Designing an antibody Fv against a cupin domain-containing protein

Target, a cupin domain-containing protein: MSAGIYVLPPGATDNQSPHKEDEIYYVVRGKSKMRLGREERSISQGDVIFVEKNLEHRFFDIAEELVLLVVFAPAESG

Starting Fv, with heavy (HC) and light (LC) chains each numbered sequentially: VH: EVQLVESGGGLVQPGGSLRLSCAASGFDYDYYFMHWVRQAPGKGLEWVASIDTFGDDTYYADSVKGRFTISADTSKNTAYLQMNSLRAEDTAVYYCARLKNHGFLYYKVYWGQGTLVTVSS VL: DIQMTQSPSSLSASVGDRVTITCRASQSISYFLAWYQQKPGKAPKLLIYSASILASGVPSRFSGSRSGTDFTLTISSLQPEDFATYYCQQYLTASWTFGQGTKVEIK

Backbone model:
């Protein structure tokens, strides 16, 4: 298991690639939209988001600076 | 093994056109950011264009906007740079670069070997 | 447009020297700053991302730091293989910007 803080200010491009690990985001603060595969939804403070391994995902339309707790399981391998 | 190979460079007259290709192999996913970066002889690195194949968004440097078009065919693992209305100042080695980024703990940029574009009469 | 102003444009140094290279962003880019090393005829090699995190396989003599919009690359003890040109690059947006480069030459 690995964990960290991911910060995206307004105007940032989330340029993530898919990865081999399951992932949880917890939105510590901020507001944006999120694309998960073919679905889009709004996210805000307090949301918990599970991203299944190999699934394409991006944060976009960042209205307020996002501060995200990120947990990979298993630990991020690259 | 991961590899990017550029092709399509060459000698062309001002006002001409070229299409560069960046063939990718060894990558696990079809959704990525691809970038073109050029370097004129003896000069620094200059970003040219980017494509996000997940959302089909494209981005261009002001110096090439309206003349160059970036595209990708994810079924062929290939990105393209269509260069029209070429000028002498477009003479450079053109690199493709592909990003592998997992948000905060992993960041890797893969580069091709470069392809030379020469624009002269 | 986010401009990256890099200094110096060149420097001469001896093996074992401490080398510092600076880069200033024209506006806030948060921590979205990378450092690259480039040798003649080669593609750039990523050294540092997120302002201060060493890329995989990069020797610990390289370090990066940030103070506001000012960023510094430091080589604590210069080695023969470190003679190269170094670039900073912002990646806050998909519209990348590079500094003009710093050539590090043997004295």
């Amino acid at each position: 298991m690995s964990a960290g803080i991911y910060v995206l200010p307004p105007g940032a491009t989330d340029n993530q690639s898919p990865h081999k690990e399951d992932e949880i985001y917890y939105v510590v603060r901020g507001k944006s939209k999120m694309r998960l595969g073919r679905e889009e939804r709004s996210i805000s403070q307090g949301d918990v988001i599970f991203v299944e391994k190999n699934l394409e995902h991006r944060f976009f339309d960042i209205a307020e600076e996002l501060v995200l707790l990120v947990v990979f399981a298993p630990a991020e391998s690259g | 093994e991961v590899q990017l190979v550029e092709s399509g460079g060459g000698l062309v007259q001002p006002g001409g056109s070229l299409r560069l290709s960046c063939a990718a192999s060894g990558f696990d996913y079809d959704y990525y950011f691809m970038h073109w970066v050029r370097q004129a002889p003896g000069k620094g690195l200059e970003w040219v264009a980017s494509i996000d194949t997940f959302g089909d968004d494209t981005y261009y440097a002001d110096s090439v906007k309206g003349r160059f078009t970036i595209s990708a065919d994810t079924s062929k693992n290939t990105a393209y740079l269509q260069m029209n209305s070429l000028r002498a100042e477009d003479t450079a080695v053109y690199y493709c670069a592909r990003l592998k980024n997992h948000g905060f703990l992993y960041y890797k940029v893969y580069w091709g070997q470069g392809t030379l574009v020469t624009v002269s009469s | 447009d986010i401009q990256m102003t890099q200094s110096p444009s060149s420097l001469s140094a001896s093996v074992g020297d401490r080398v510092t290279i600076t880069c200033r962003a024209s506006q806030s880019i948060s921590y979205f700053l990378a450092w690259y090393q480039q040798k003649p005829g080669k593609a750039p090699k990523l050294l540092i991302y997120s302002a201060s995190i060493l890329a995989s396989g990069v020797p610990s003599r390289f370090s990066g730091s940030r103070s506001g919009t000012d960023f510094t690359l430091t080589i604590s003890s210069l080695q023969p293989e470190d003679f190269a040109t170094y670039y900073c690059q912002q990646y806050l947006t998909a519209s990348w910007t590079f500094g003009q480069g710093t050539k590090v030459e043997i004295k």

All structures and binding outcomes here are computed predictions, not laboratory measurements.

Q: Would LC Phe32Lys make the starting design worse or better at binding the target?

A: Worse, by prediction, so the start remains the incumbent. The phenylalanine rests on target Pro9, whereas lysine only grazes target Tyr6, and neighbouring LC Tyr31 stops packing against target Val7. A charged side chain probably suits this nonpolar patch poorly.

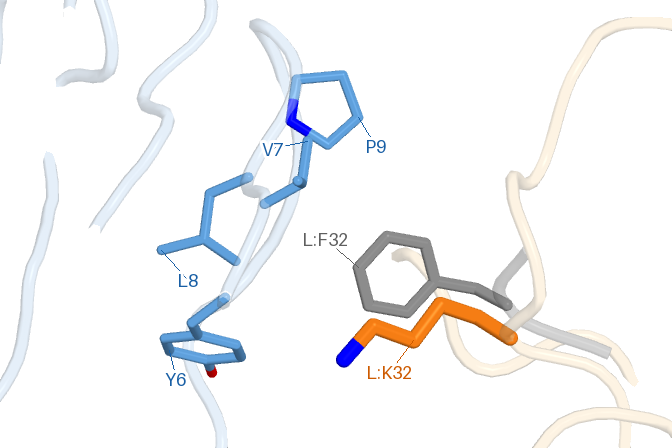
LC Phe32Lys beside target Tyr6 to Pro9, with the old side chain gray, the new one orange and target residues blue. Dashes in these pictures mark polar contacts in a single prediction; the discussion ignores those that don't recur across predictions.

Q: Would HC Phe33Trp/Lys100Ile bind better or worse than the incumbent?

A: Better, as modelled, and both swaps carry forward. Tryptophan keeps the packing on target Thr13 and Asn15 but not Arg58, while HC position 100 stays peripheral. Nearby, HC Asp28 gains a salt bridge to target Lys20, and HC Tyr29 hydrogen-bonds to the backbone of target His19 and Lys20. The benefit may be indirect, and neither swap can be credited alone.

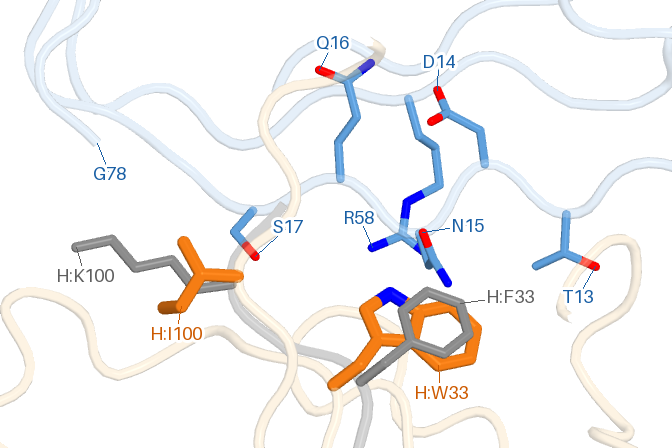
HC Phe33Trp/Lys100Ile with target Thr13, Asn15, Ser17 and Arg58.

Q: Is HC His102Arg/Tyr106Ser expected to keep, gain or lose binding?

A: It is expected to lose a great deal, and is dropped. Arginine forms a salt bridge to target Glu21 but gives up histidine's hydrogen bonds to target Glu76 and the Pro18 backbone. Serine loses tyrosine's packing on target Glu76 and Gly78. The new charge pair apparently cannot offset these losses.

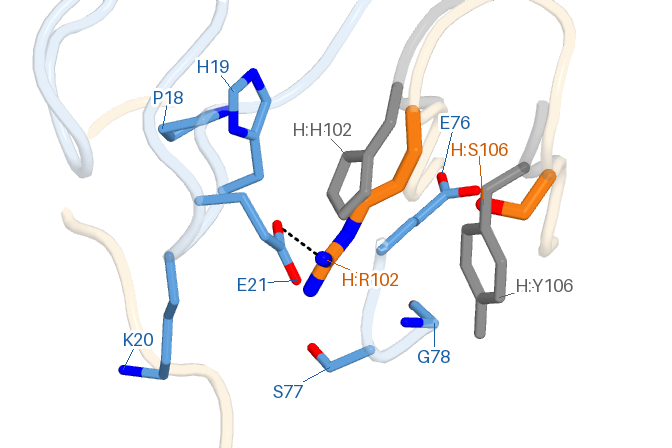
HC His102Arg/Tyr106Ser with target Pro18, Glu21, Glu76 and Gly78.

Q: True or false: with HC Gly103Pro, the Fv no longer binds as well as the incumbent.

A: True, it is predicted to bind less well, so glycine stays. Proline packs against target Tyr6 and Gln16, which glycine only brushes, but HC Tyr29 loses its hydrogen bonds to the target backbone. A stiffer loop may shift the fit elsewhere.

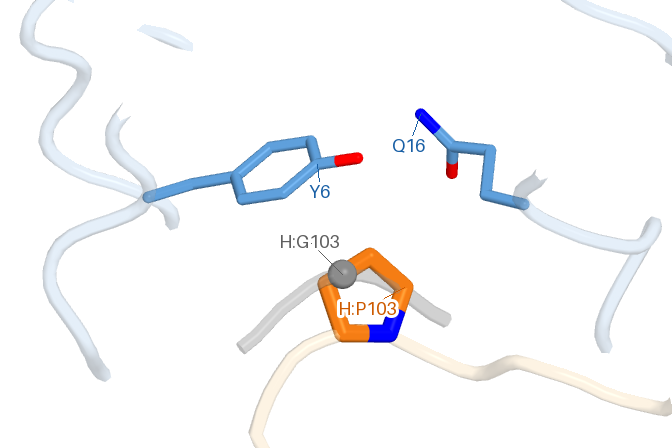
HC Gly103Pro with target Tyr6 and Gln16.

Q: Does HC Leu99Ser/Asn101Ser reduce binding?

A: Yes, predicted binding falls sharply, and the incumbent stands. HC Ser99 loses leucine's packing on target Asn15 and its backbone hydrogen bond to target Ser17. HC Ser101 still bonds to both residues, while HC Tyr29 lets go of target Asn54. The smaller side chains may leave the interface underfilled, though their effects cannot be separated.

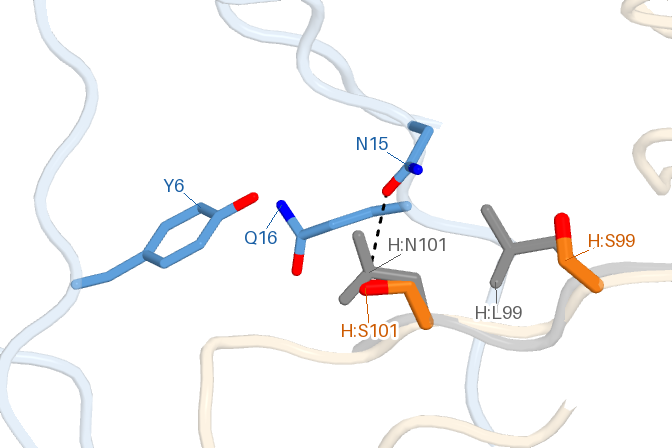
HC Leu99Ser/Asn101Ser with target Tyr6, Asn15 and Gln16.

Q: LC Ser30Phe would impair recognition of the target. True?

A: True, computed recognition is impaired, so serine stays. It scarcely reaches target Pro9, whereas phenylalanine lies against target Pro9 and Glu65. The added contacts do not explain the loss.

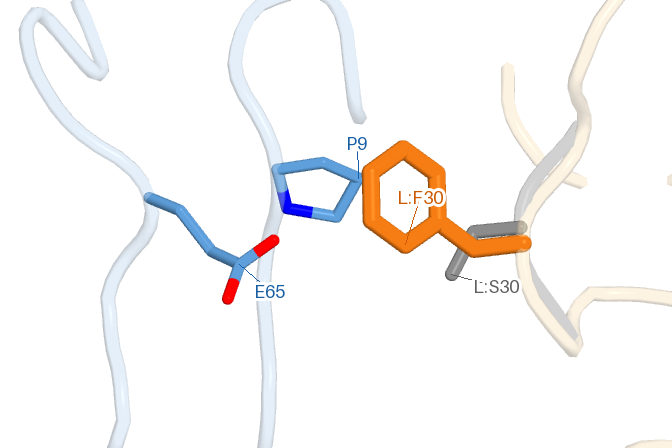
LC Ser30Phe with target Pro9 and Glu65.

Q: Hypothetically, would HC Gly55Met/Phe104Gly make binding worse or better?

A: Better, by prediction, and this becomes the incumbent. HC Gly55 has no stable contact, but methionine reaches target Arg35, Arg58 and Phe60. Its flexible, nonpolar chain plausibly suits the aromatic ring and the arginines' hydrocarbon stems. HC position 104 gives up its packing on target Tyr6, while HC Phe54 gains target His57 and Arg58. The round isolates neither swap.

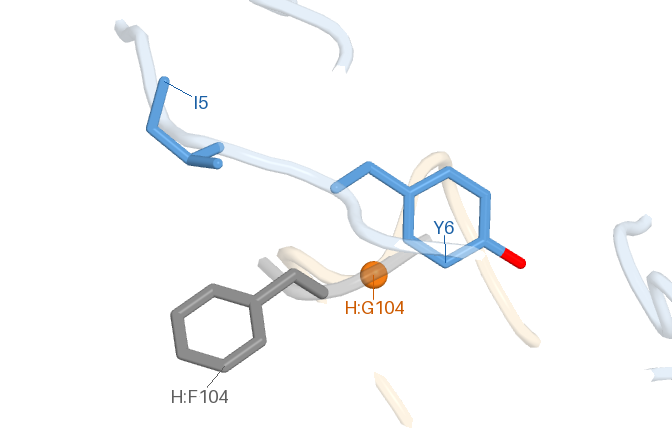
HC Phe104Gly with target Ile5 and Tyr6.

Q: Would LC Phe32Met bind better or worse than the incumbent?

A: Neither; modelled binding is about the same, and phenylalanine stays. Methionine keeps the contact with target Pro9 but not Leu8. Taken with the earlier lysine, this suggests that nonpolar contact matters more here than an aromatic ring.

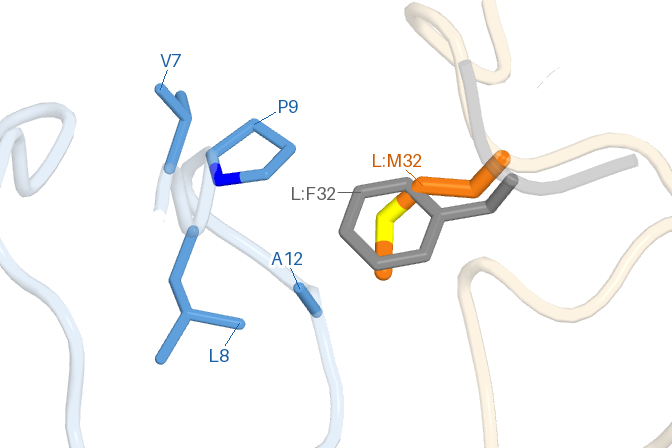
LC Phe32Met with target Val7, Leu8, Pro9 and Ala12.

Q: Is HC Tyr32Trp/LC Thr93Val expected to keep, gain or lose binding?

A: It is expected to keep it, leaving the incumbent unchanged. Tryptophan loses tyrosine's contact with target Pro18, and valine, like threonine, only skims target Gly11 and Thr13. Neither original side chain seems to contribute much directly.

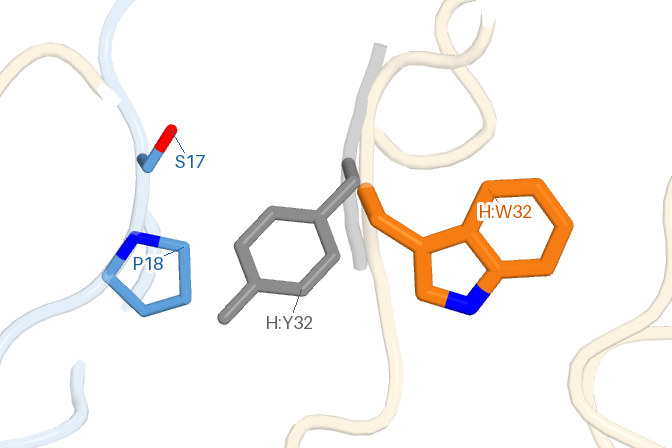
HC Tyr32Trp with target Ser17 and Pro18.

Q: True or false: with HC His102Arg alone, the Fv binds less well than the incumbent.

A: True, predicted binding drops, so histidine stays. Arginine makes a salt bridge with target Glu76, but loses the packing on target Ser17 and Phe72 and the hydrogen bond to the target Pro18 backbone. The fit of histidine's compact, polar ring appears to outweigh charge pairing.

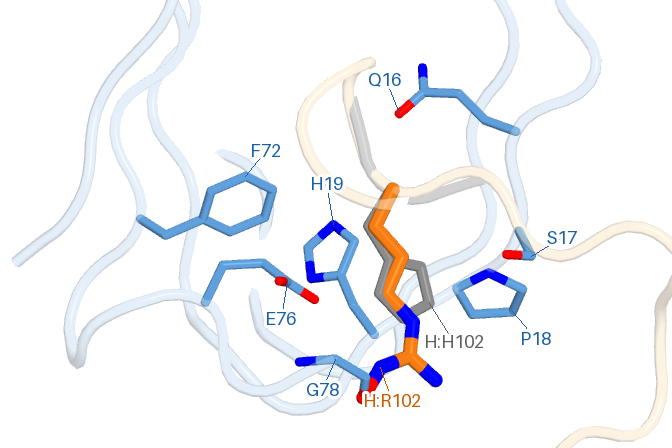
HC His102Arg with target Ser17, Pro18, Phe72 and Glu76.

Q: Does HC Tyr32Pro reduce binding?

A: No, it increases predicted binding and carries forward. Proline keeps the contact with target Pro18, and adjacent HC Tyr31 now settles onto target Ser17 and Pro18, although HC Leu99 and Asn101 give up some backbone bonding to target Ser17. Proline may hold this loop in a favorable shape.

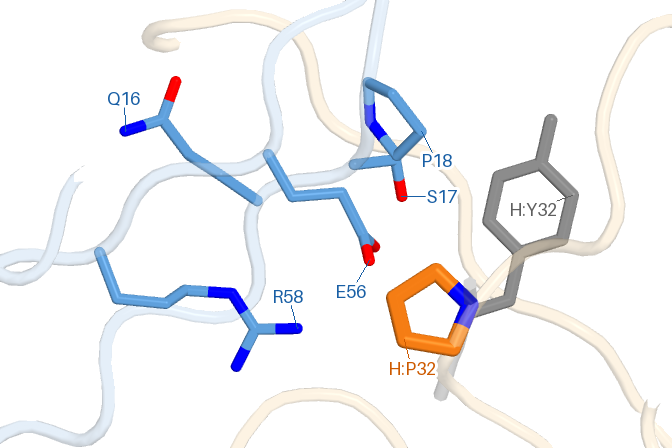
HC Tyr32Pro with target Gln16, Ser17, Pro18, Glu56 and Arg58.

Q: HC Asn101Gln/Gly103Pro would impair recognition. True?

A: Not true; computed recognition stays steady, and the incumbent remains. Glutamine preserves asparagine's hydrogen bonds to target Tyr6, Asn15 and Ser17. Proline trades a backbone bond to target Gln16 for packing on target Tyr6, Gln16 and Tyr25. It fares worse alone in an earlier round, so the glutamine or the intervening swaps may accommodate it.

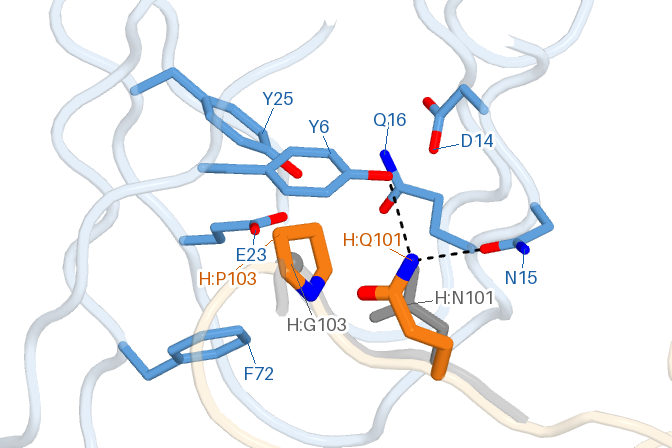
HC Asn101Gln/Gly103Pro with target Tyr6, Asn15, Gln16 and Tyr25.

Q: Would HC Tyr31Ser make binding worse or better?

A: Neither, by prediction, and tyrosine stays. Serine replaces packing on target Ser17 and Pro18 with a hydrogen bond to target Ser17, apparently an even exchange.

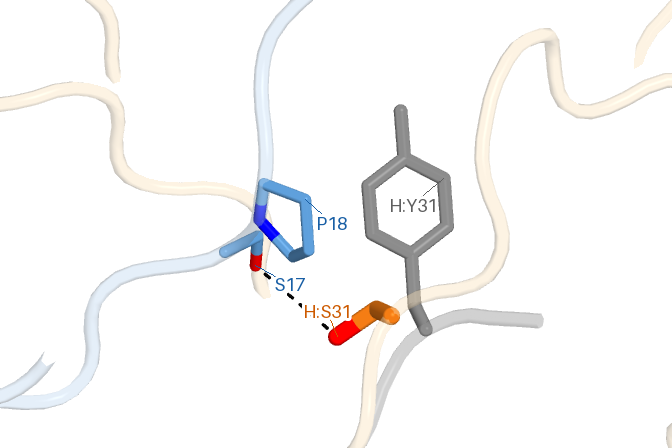
HC Tyr31Ser with target Ser17 and Pro18.

Q: Would HC Asn101Trp/LC Leu92His bind better or worse than the incumbent?

A: Worse, as modelled, and both are dropped. Tryptophan retains the backbone pairing with target Ser17 but loses the hydrogen bonds to target Tyr6 and Asn15, and nearby HC Leu99 and His102 shed contacts. LC His92 keeps leucine's contacts with target Pro9, Ala12 and Thr13. Replacing the amide with a bulky ring is a plausible cause, but is not tested alone.

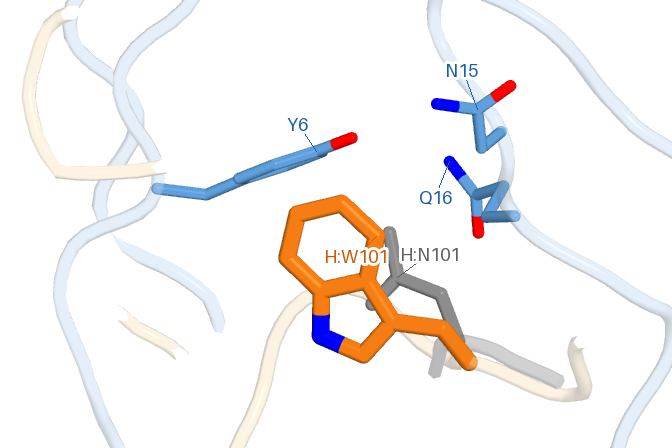
HC Asn101Trp with target Tyr6, Asn15 and Gln16.

Q: Is HC Phe54Lys/LC Leu92Ile expected to keep, gain or lose binding?

A: It is expected to lose binding, so the incumbent holds. Phenylalanine spreads across target Arg35, Gly37, Glu56, His57 and Arg58. Lysine reaches only target Glu56 and brings positive charge near the arginines. Isoleucine keeps the backbone bond to target Thr13 but loses target Pro9, so either swap could contribute.

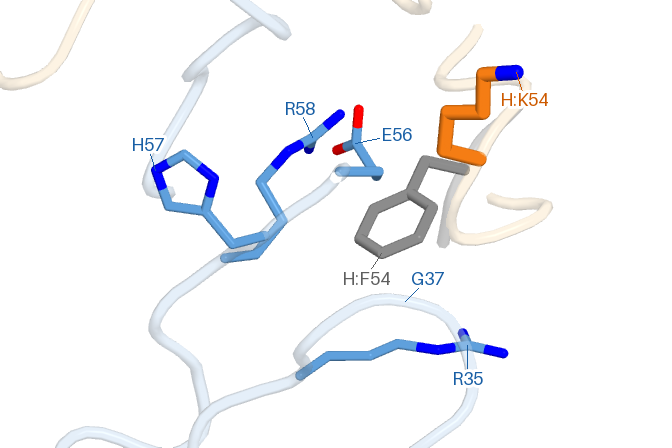
HC Phe54Lys with target Arg35, Gly37, Glu56, His57 and Arg58.

Q: True or false: with HC Pro32Gly/Leu105Phe, the Fv no longer binds as well as the incumbent.

A: True, predicted binding weakens, and neither is kept. Phenylalanine extends leucine's packing on target Ala3 and Phe72 to target Gly4, Val70 and Glu76. Glycine, however, loses target Pro18, and HC Asp28 and Tyr29 lose their bonds to target Lys20. A looser loop may cost more than the larger ring offers.

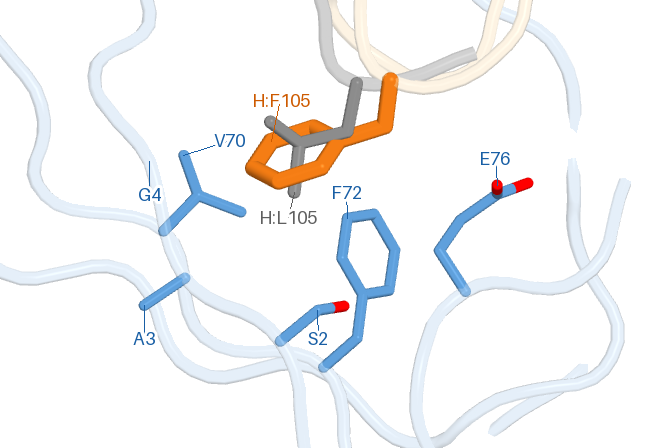
HC Leu105Phe with target Ala3, Gly4, Val70, Phe72 and Glu76.

Q: Does HC Met55Phe/Tyr106Val reduce binding?

A: Yes, it reduces computed binding, and the incumbent stays. HC position 55 still meets target Arg35, Arg58 and Phe60, and HC position 106 still meets target Glu76 and Gly78. LC Leu92 slips off target Pro9, but the contacts offer no clear explanation.

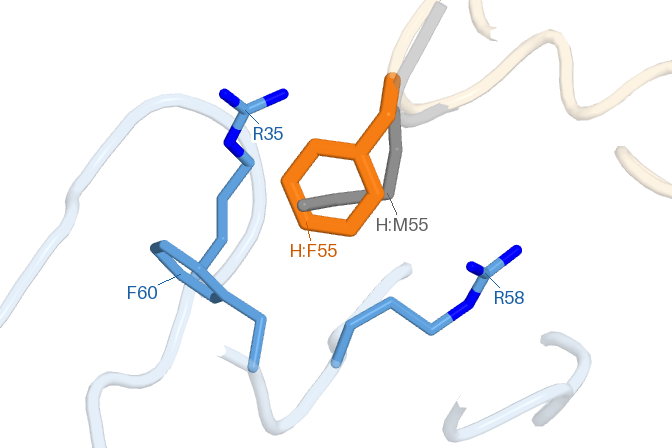
HC Met55Phe with target Arg35, Arg58 and Phe60.

The best design overall carries HC Tyr32Pro/Phe33Trp/Gly55Met/Lys100Ile/Phe104Gly with an unchanged LC. It is predicted to bind far better than the start, with a confidently modelled interface.

Its sequence: VH: EVQLVESGGGLVQPGGSLRLSCAASGFDYDYPWMHWVRQAPGKGLEWVASIDTFMDDTYYADSVKGRFTISADTSKNTAYLQMNSLRAEDTAVYYCARLINHGGLYYKVYWGQGTLVTVSS VL: DIQMTQSPSSLSASVGDRVTITCRASQSISYFLAWYQQKPGKAPKLLIYSASILASGVPSRFSGSRSGTDFTLTISSLQPEDFATYYCQQYLTASWTFGQGTKVEIK

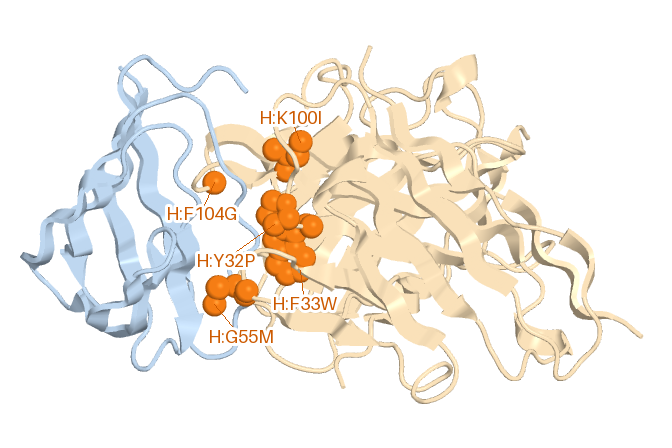
The final complex, with the target pale blue, the binder pale orange and side chains that differ from the start as orange spheres.

The predictions favor a binder that follows the target loop from Thr13 to Lys20. That means an amide at HC 101 for target Tyr6 and Asn15, leucine at HC 99 against target Asn15, and histidine at HC 102 between target Pro18 and Glu76. Proline at HC 32, beside target Pro18, is the only improvement shown in isolation. Nearby, HC Trp33 covers target Thr13 and Asn15, while HC Asp28 and Tyr29 bond to target Lys20.

They also favor nonpolar packing on either side: HC Phe54 and Met55 over target Arg35 and Arg58, and LC Leu92 with phenylalanine or methionine at LC 32 around target Pro9. HC 31 tolerates either tyrosine or serine.

They disfavor lysine at LC 32, phenylalanine at LC 30 and arginine at HC 102, and make proline at HC 103 a risk. Paired swaps also caution against shrinking HC Leu99 or Tyr106, and against glycine at HC 32, lysine at HC 54 or tryptophan at HC 101. Extra packing or a new salt bridge does not by itself improve predicted binding to this target.